Designing a minibinder against 6-carboxy-5,6,7,8-tetrahydropterin synthase

Our target is 6-carboxy-5,6,7,8-tetrahydropterin synthase: MAYQLIFERRFVMGHRLISGSSLQCSIPHGHNEYIKIYLAPKEQHRLDGNENFVELFKKAKKKWHHFIDNILDHTLQLAHNDPLIDYFKEHEPTQLSRLVITQGDPTTEMLCACLMSKLQAFLNYDNSPLHCVQFELQETPTNTVTLTGINAFTSVLPKAVIKKSQATSTSPTHWWERHDFSINDLKPQLITHPNLTH

We start from this minibinder: SFVDEIEAEYNEMAAFDPESDAIQEAVLTLEFAIILARRGGPEWLRRYFPDYREYFEELLRDPEGLSRRDKRLIRRALRRMERVVRRS

Folding the sequences together gives this model.
Amino acid sequence: MAYQLIFERRFVMGHRLISGSSLQCSIPHGHNEYIKIYLAPKEQHRLDGNENFVELFKKAKKKWHHFIDNILDHTLQLAHNDPLIDYFKEHEPTQLSRLVITQGDPTTEMLCACLMSKLQAFLNYDNSPLHCVQFELQETPTNTVTLTGINAFTSVLPKAVIKKSQATSTSPTHWWERHDFSINDLKPQLITHPNLTH
Amino acid sequence: SFVDEIEAEYNEMAAFDPESDAIQEAVLTLEFAIILARRGGPEWLRRYFPDYREYFEELLRDPEGLSRRDKRLIRRALRRMERVVRRS
């Protein structure tokens, strides 16, 4: 019998999709998103008869809820080729830290895969005894995207096209593979994000 | 200024943030409208006002969890945005 730790958290974000039949950009508009994560121990462990799982629950929540509440909440999600990115670079550079940038349109299934990948990157870096076995992202009461299976995001995320100049980085190429609090891969030229830490 | 008038609606809606998830969606939509209109000016709002109207009207037509107060706030914000667009 395996225990699972299940955590729920809500955030609000804006997004727009640019792939479609319209030649005009749509407006950025808000959505509530509800995350449900399922964490399981990598190895089966007996309860110790003392603290049992108390500290395990605390540690599992701490970084994940901080990322949701302080980094992901109130962001704008854009496709990597959305012309609004250049608008923010030119006119609103202080807002660049609020952009979540995905490869292609920031659909619910794309965000679900990115966030499951990010969560697992946090767990791996922290040497957590837990891994994510299921990630749910609910957009409406009747529409939920669920990704099930250890590292299931690896088979669904788009493959990166890596050029030689991009391969000089010592970090993973995409923000969703990194254990930091980044949410995009924009170069950190003049951007200051107060909550971006290792 | 026209951005200041829309920002006043944003601030009033944001004061009720804790009670309504639907209001938080509307508040964030207004925030990004303000950010984009600040440099795009009244012309940006005029060009995209039909899309903002459709967004808010859709929110009003299918309002799970919207109180009478939430609906009043959304309608007032839409009227304010329309008035700003006409003036510019």
């Amino acid at each position: 019998m395996a225990y699972q730790l299940i955590f729920e958290r809500r955030f609000v974000m804006g997004h727009r999709l640019i792939s479609g039949s319209s030649l005009q950009c749509s407006i950025p508009h808000g959505h509530n998103e509800y995350i449900k994560i399922y964490l399981a121990p990598k190895e089966q462990h007996r309860l110790d008869g003392n603290e049992n799982f108390v500290e395990l629950f605390k540690k599992a929540k701490k970084k994940w809820h901080h990322f949701i509440d302080n980094i992901l909440d109130h962001t704008l999600q854009l496709a990597h080729n959305d012309p609004l990115i250049d608008y923010f670079k030119e006119h609103e550079p202080t807002q660049l830290s609020r952009l979540v940038i995905t490869q292609g349109d920031p659909t619910t299934e794309m965000l679900c895969a990115c966030l499951m990948s990010k969560l697992q990157a946090f767990l791996n870096y922290d040497n957590s005894p837990l891994h994510c076995v299921q990630f749910e992202l609910q957009e409406t009461p009747t529409n939920t995207v669920t990704l099930t299976g250890i590292n299931a995001f690896t088979s669904v995320l788009p493959k990166a096209v890596i050029k030689k100049s991009q391969a000089t980085s010592t970090s993973p190429t995409h923000w969703w593979e990194r254990h930091d609090f980044s949410i995009n891969d924009l170069k950190p030229q003049l951007i200051t994000h107060p909550n971006l830490t290792h | 200024s026209f951005v200041d008038e829309i920002e006043a609606e944003y601030n009033e809606m944001a004061a009720f943030d804790p009670e309504s998830d639907a209001i938080q969606e509307a508040v964030l939509t207004l925030e990004f409208a303000i950010i984009l209109a600040r440099r795009g000016g009244p012309e940006w709002l005029r060009r995209y006002f039909p899309d903002y109207r459709e967004y808010f009207e859709e929110l009003l037509r299918d309002p799970e969890g919207l109180s009478r107060r939430d609906k009043r706030l959304i309608r007032r914000a839409l009227r304010r945005m329309e008035r700003v667009v006409r003036r510019s």

Every structure and outcome here is a model's prediction, plausible but untested by experiment.

Our first mutant combines Thr29→Gln in the binder's second helix with Arg47→Val in its third, and it ranks far lower. Thr29 rests against the target's His29 and hydrogen-bonds to its Gly30 backbone, while Arg47 has no lasting partner. The mutant cannot be placed reliably. The longer glutamine is the likelier culprit, though the two mutations aren't separated.

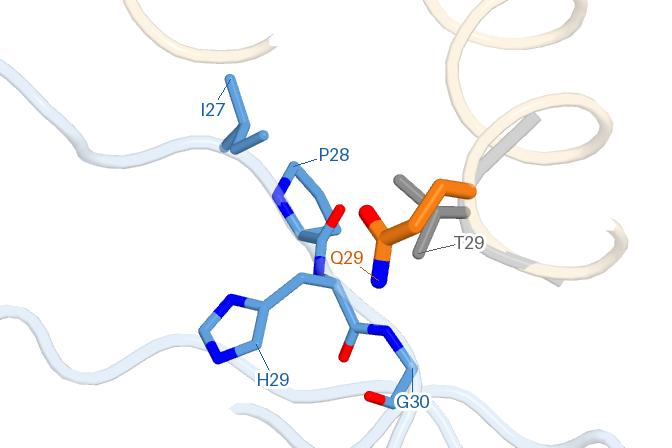
Thr29→Gln overlaid on the earlier pose near target His29 and Gly30, with the old side chain gray, the new one orange and target residues blue. Throughout, dashed lines are the polar contacts of just the one model drawn; the text follows the consensus of the predictions, so the two can differ.

Phe32→His, in the second helix, is predicted to diminish binding sharply. The phenylalanine lies against the target's Pro28, Leu76 and Arg98. With histidine, no dependable pose emerges, perhaps because a smaller, polar ring suits this largely greasy patch poorly.

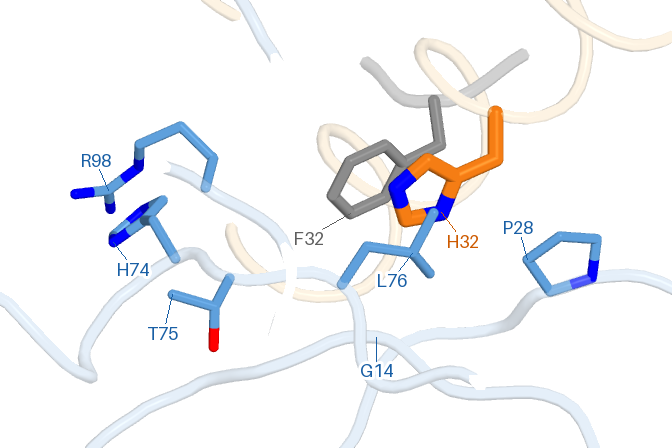
Phe32→His beside target Pro28, Leu76 and Arg98.

Together, Glu31→Pro and Leu36→Asp are expected to hurt badly. Glu31 forms a salt bridge with target Arg98, and Leu36 touches target Pro28 and Tyr87. Proline can break the helix, and aspartate puts charge on a nonpolar surface, so either could explain why the binder's position becomes uncertain.

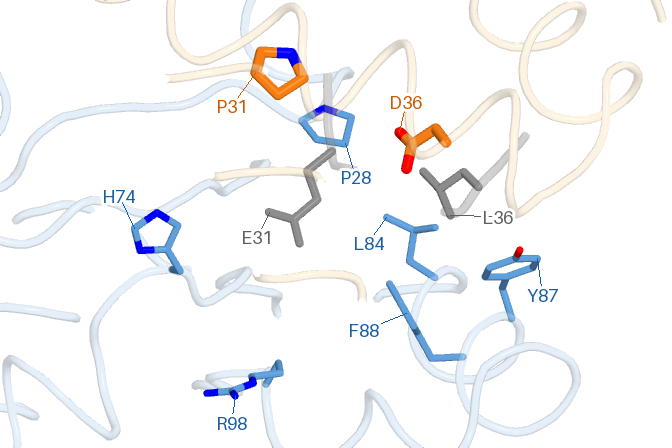
Leu36→Asp and Glu31→Pro with target Pro28, Tyr87 and Arg98.

Further along that helix, Arg39→His is predicted to boost binding. Histidine keeps arginine's contacts with the target's Tyr87 and His91 and adds a hydrogen bond to its Glu92, which may account for the gain. The binder's Leu36 also reaches target Leu84. This becomes our working design.

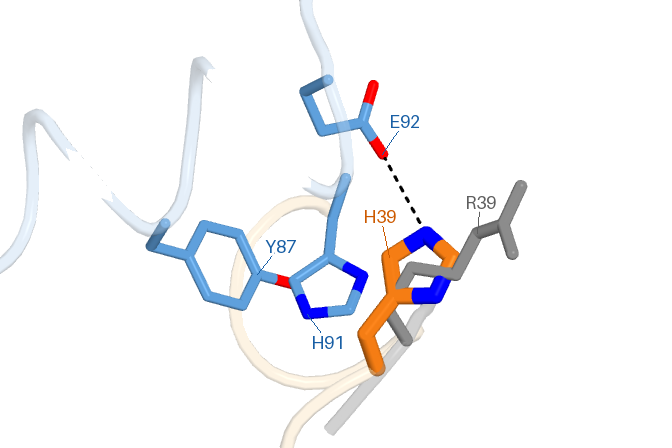
Arg39→His beside target Tyr87, His91 and Glu92.

With Gln24→Ser and Asp51→Ser, predicted binding is essentially unchanged. Binder position 24 trades a hydrogen bond to target Arg10 for contact with target Val12. In the third helix, Ser51 keeps aspartate's links to the target's Ser26 and Ile27 and adds a hydrogen bond to its Leu23 backbone. Gains and losses may cancel, and we keep neither mutation.

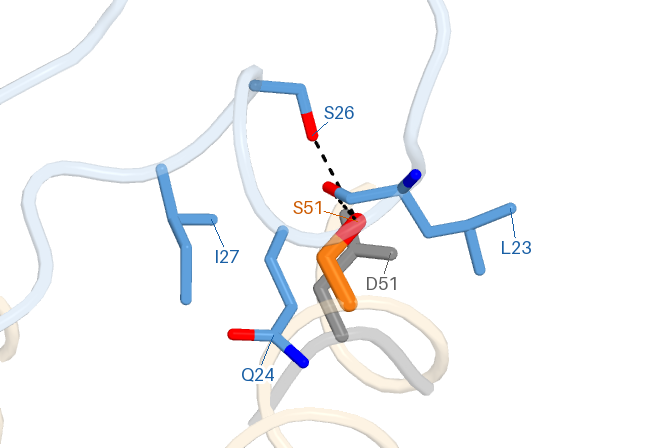
Asp51→Ser near target Leu23, Ser26 and Ile27.

The Glu25→Asp mutant ranks far lower than the working design. From the second helix, glutamate lies along the target's Gly30, His31 and Asn32, hydrogen-bonding to that asparagine's backbone and side chain. Aspartate has the same charge but is one carbon shorter, and it yields no trustworthy pose, which suggests that reach matters.

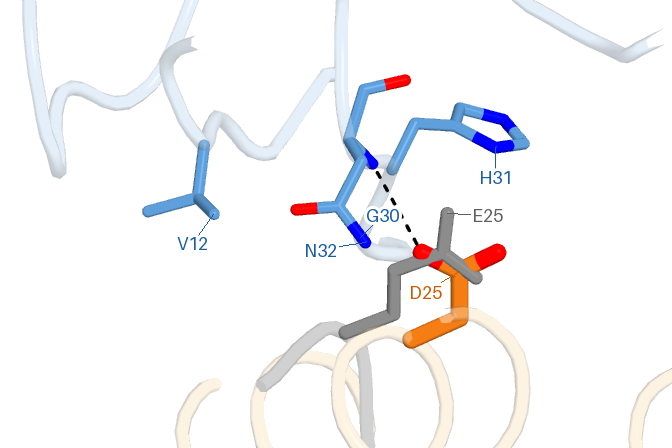
Glu25→Asp beside target Gly30, His31 and Asn32.

Leu36→Lys is predicted to bind much worse. Leucine touches the target's Pro28, Leu84 and Tyr87, whereas lysine keeps only Leu84 and loses the backbone hydrogen bond to Tyr87. Other contacts along the helix slip too. A charged tip seems unwelcome among these hydrophobic residues.

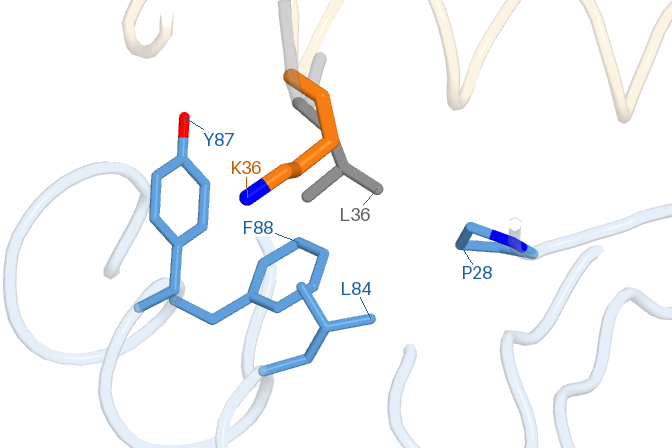
Leu36→Lys among target Pro28, Leu84, Tyr87 and Phe88.

When we make Leu28→Thr, predicted binding is greatly reduced. This second-helix leucine sits on the target's Val12, Met13 and His74. The smaller, more polar threonine exchanges His74 for target Gly30, and the binder's Asp21 and Gln24 both let go of target Arg10, as though the helix has settled differently.

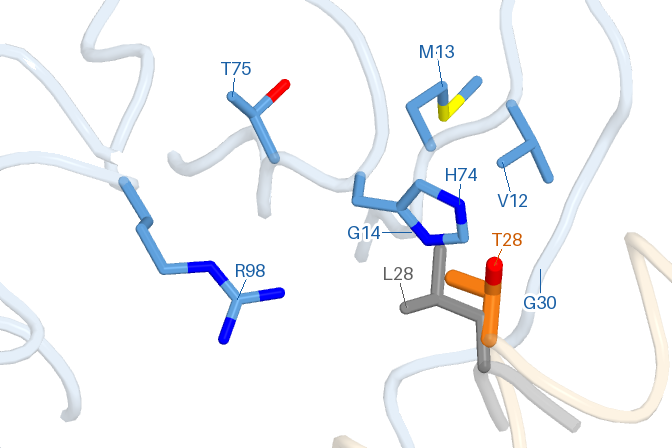
Leu28→Thr near target Val12, Met13, Gly30 and His74.

Pairing Glu25→Gln with Leu28→Ala also ranks far lower. Glutamine removes the charge from the side chain that bonds to target Asn32, and alanine removes most of the bulk facing target Val12, Met13 and His74. We get no reliable complex, and either mutation could be responsible.

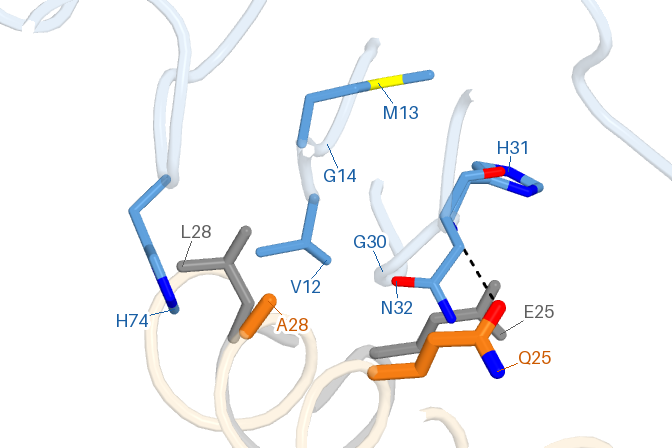
Glu25→Gln and Leu28→Ala with target Val12, Met13, Asn32 and His74.

In the third helix, Tyr52→Trp is expected to hurt considerably. Tyrosine leans on target Ile27, while the mutant has no well-defined placement. The larger ring may not fit, but that contact alone doesn't explain so large a drop.

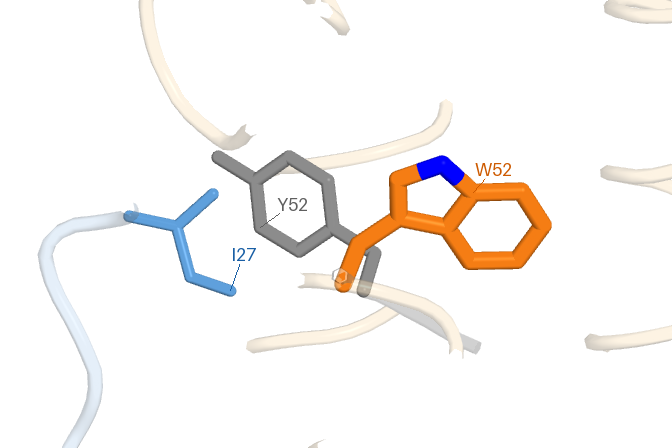
Tyr52→Trp overlaid on the earlier pose beside target Ile27.

A mutant carrying Glu25→Asp and Leu36→Ile is predicted to bind far worse. It cannot be positioned with confidence, leaving both glutamate's bonds to target Asn32 and leucine's packing around target Tyr87 in doubt. Since Asp25 alone does similar damage, we learn little about the isoleucine.

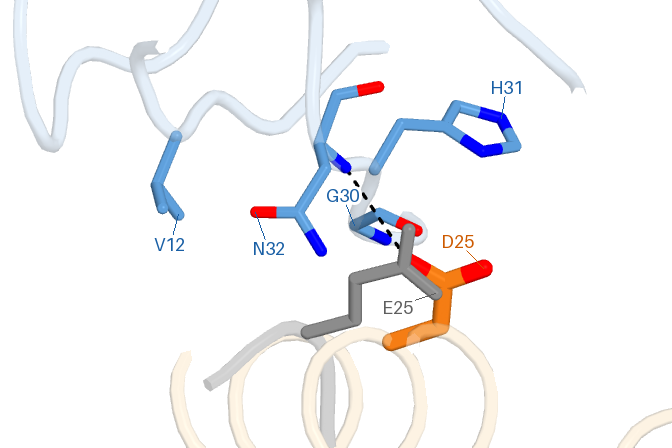
Glu25→Asp near target Val12, Gly30, His31 and Asn32.

Phe32→Gln with His39→Tyr is predicted to diminish binding severely. The first takes the aromatic ring away from target Pro28, Leu76 and Arg98, and the second replaces the histidine that bonds to target Glu92. No convincing pose results, and we can't divide the blame.

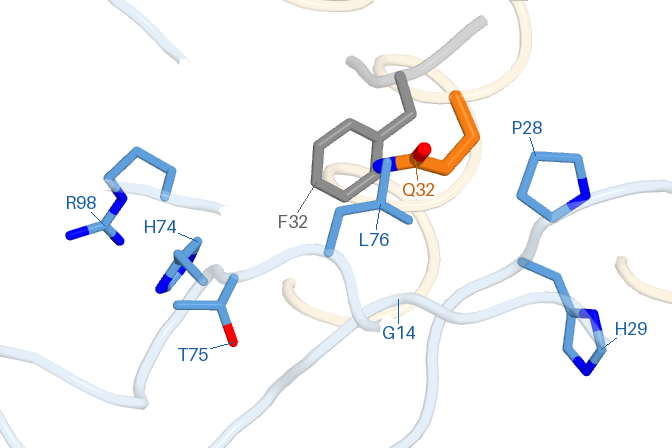
Phe32→Gln beside target Pro28, Leu76 and Arg98.

For Leu28→Phe plus Tyr55→His, predicted binding is much reduced. Phenylalanine keeps leucine's partners and adds target Gly14, Gly30 and Thr75, but binder Leu36 loses target Pro28 and Leu84. In the third helix, His55 still touches target His29 but lacks tyrosine's hydrogen bond to the target's Gly30 backbone. Crowding by the ring, the missing bond, or both could be at fault.

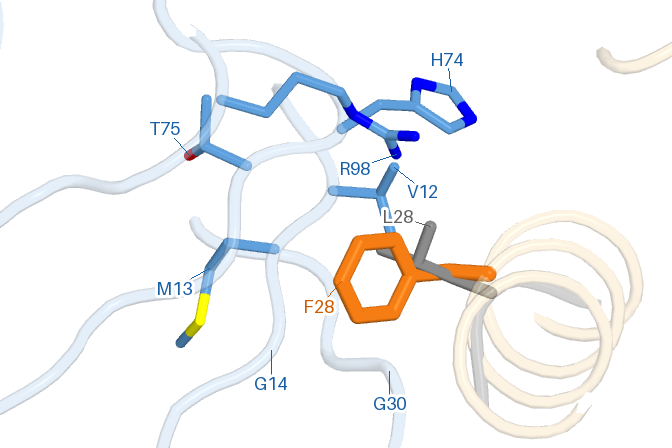
Leu28→Phe among target Val12, Met13, Gly14, Gly30, His74 and Thr75.

Leu28→Ile ranks higher, and it joins the working design. Isoleucine meets the same target residues as leucine: Val12, Met13 and His74. Nearby, binder Phe32 trades target Pro28 for Thr75, while binder Asp21 and Glu25 lose some packing. The different branching may fit more snugly, though the contacts offer no clear explanation.

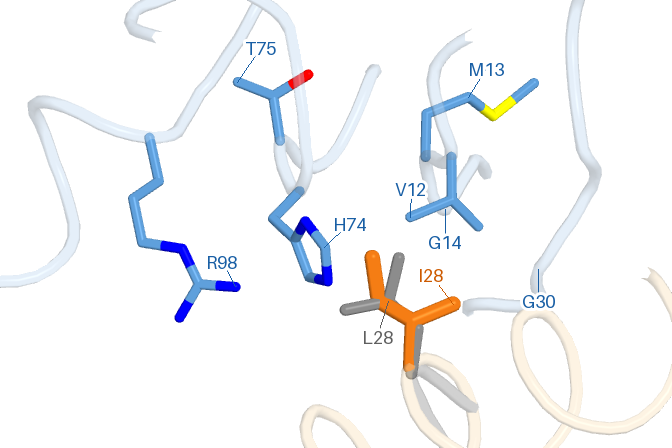
Leu28→Ile against target Val12, Met13 and His74.

On that background, Phe32→Ile is expected to hurt a great deal. Isoleucine keeps target Leu76 and picks up Pro28, but it loses the target's Thr75 and Arg98. Hydrogen bonds elsewhere, to target Tyr87 and Ser26, also disappear. Being hydrophobic is apparently not enough, and the position seems to need phenylalanine's broad ring.

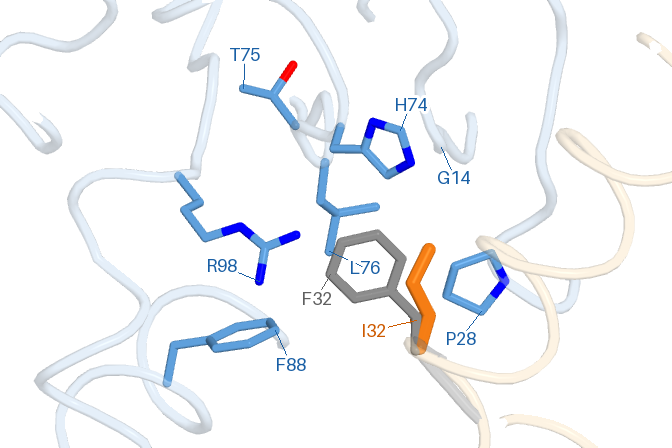
Phe32→Ile near target Pro28, Thr75, Leu76 and Arg98.

With Tyr48→Asn and Asp51→Gly, both in the third helix, predicted binding is improved. Asn48 holds on to target Ile27 but gives up Ser26. Gly51 loses aspartate's hydrogen bond to that serine and only grazes the target's Leu23, Gln24 and Ile27. Meanwhile, binder Glu54 gains a hydrogen bond to the backbone of target Gln24. Smaller side chains may let the helix sit more comfortably. We credit the pair jointly and carry both forward.

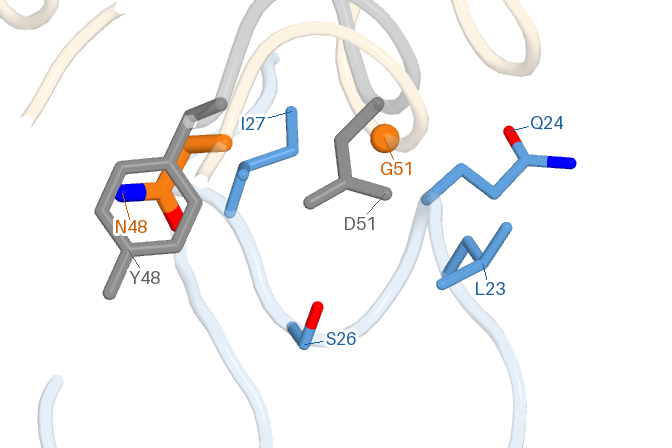
Asp51→Gly and Tyr48→Asn beside target Leu23, Gln24, Ser26 and Ile27.

Leu36→Ile with Pro50→Ile ranks about level with the working design. Ile36 keeps target Leu84 and the backbone hydrogen bond to target Tyr87, but sheds leucine's other packing. Ile50 settles onto target Leu23, which proline only brushes, and binder Trp44 reaches target Pro28, while binder Glu54 loses target Gln24. These exchanges may balance, and neither mutation is adopted.

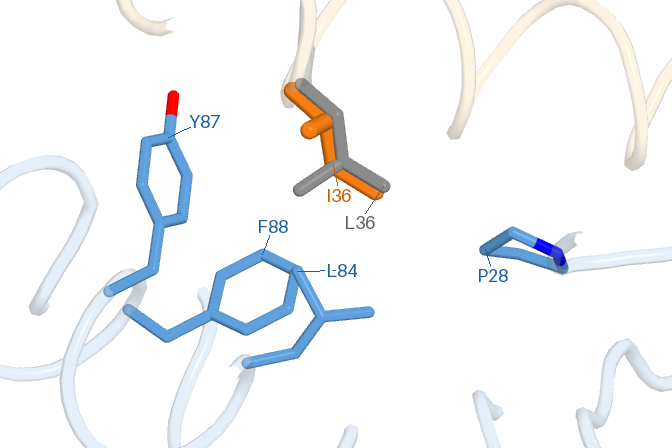
Leu36→Ile among target Pro28, Leu84, Tyr87 and Phe88.

Asp21→Pro leaves predicted binding about the same. Proline preserves the backbone hydrogen bond to target Asn32, loses aspartate's bond to target Tyr34, and touches target Arg10. It may be tolerated because it sits early in the second helix, where proline is less disruptive. We stay with aspartate.

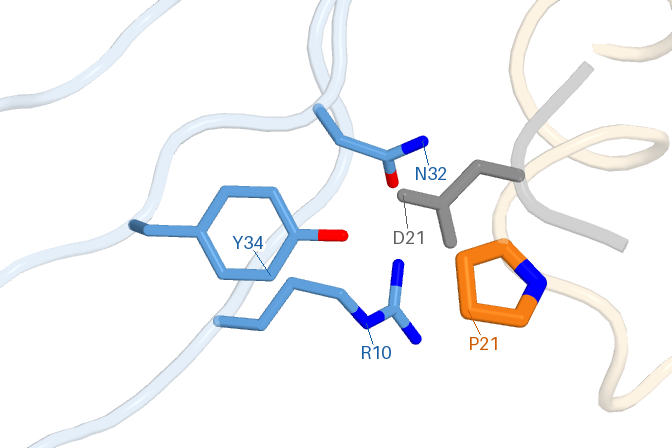
Asp21→Pro near target Arg10, Asn32 and Tyr34.

Our best design therefore carries Leu28→Ile, Arg39→His, Tyr48→Asn and Asp51→Gly. It ranks far higher than the start, and its interface is predicted with confidence.

Here is its sequence: SFVDEIEAEYNEMAAFDPESDAIQEAVITLEFAIILARHGGPEWLRRNFPGYREYFEELLRDPEGLSRRDKRLIRRALRRMERVVRRS

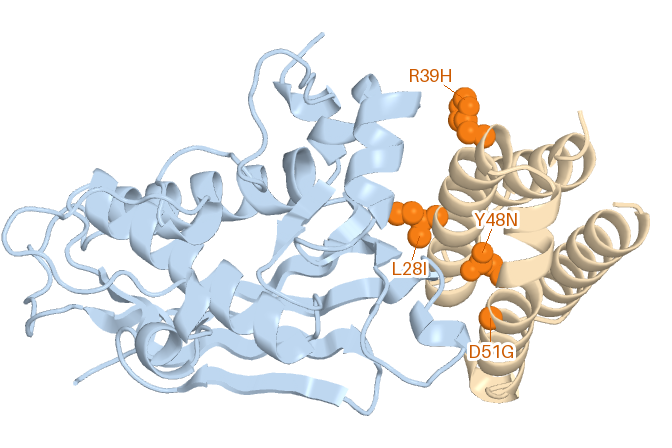
The final complex, with the target pale blue, the binder pale orange and the mutated side chains as orange spheres.

So what does this target want? The predictions favor an interface carried by the binder's second helix. They favor glutamate at 25, long enough to bond with target Asn32, and a medium-sized aliphatic residue at 28, with isoleucine ahead of leucine. They prefer phenylalanine at 32 against target Leu76 and Arg98, a hydrophobic residue such as leucine at 36, and histidine at 39 beside target Glu92. Binder Thr29, Glu31 and Tyr55 look worth keeping, though we have changed them only alongside other positions.

In the third helix, the predictions favor tyrosine over tryptophan at 52, and the smaller Asn48 and Gly51 as a pair. Binder positions 21, 24 and 50 appear more forgiving. The things to avoid are a shorter side chain at 25, a small polar one at 28, loss of the phenyl ring at 32, and charge at 36. Nor should we simply chase contacts, since a design can give some up and still be predicted to bind better.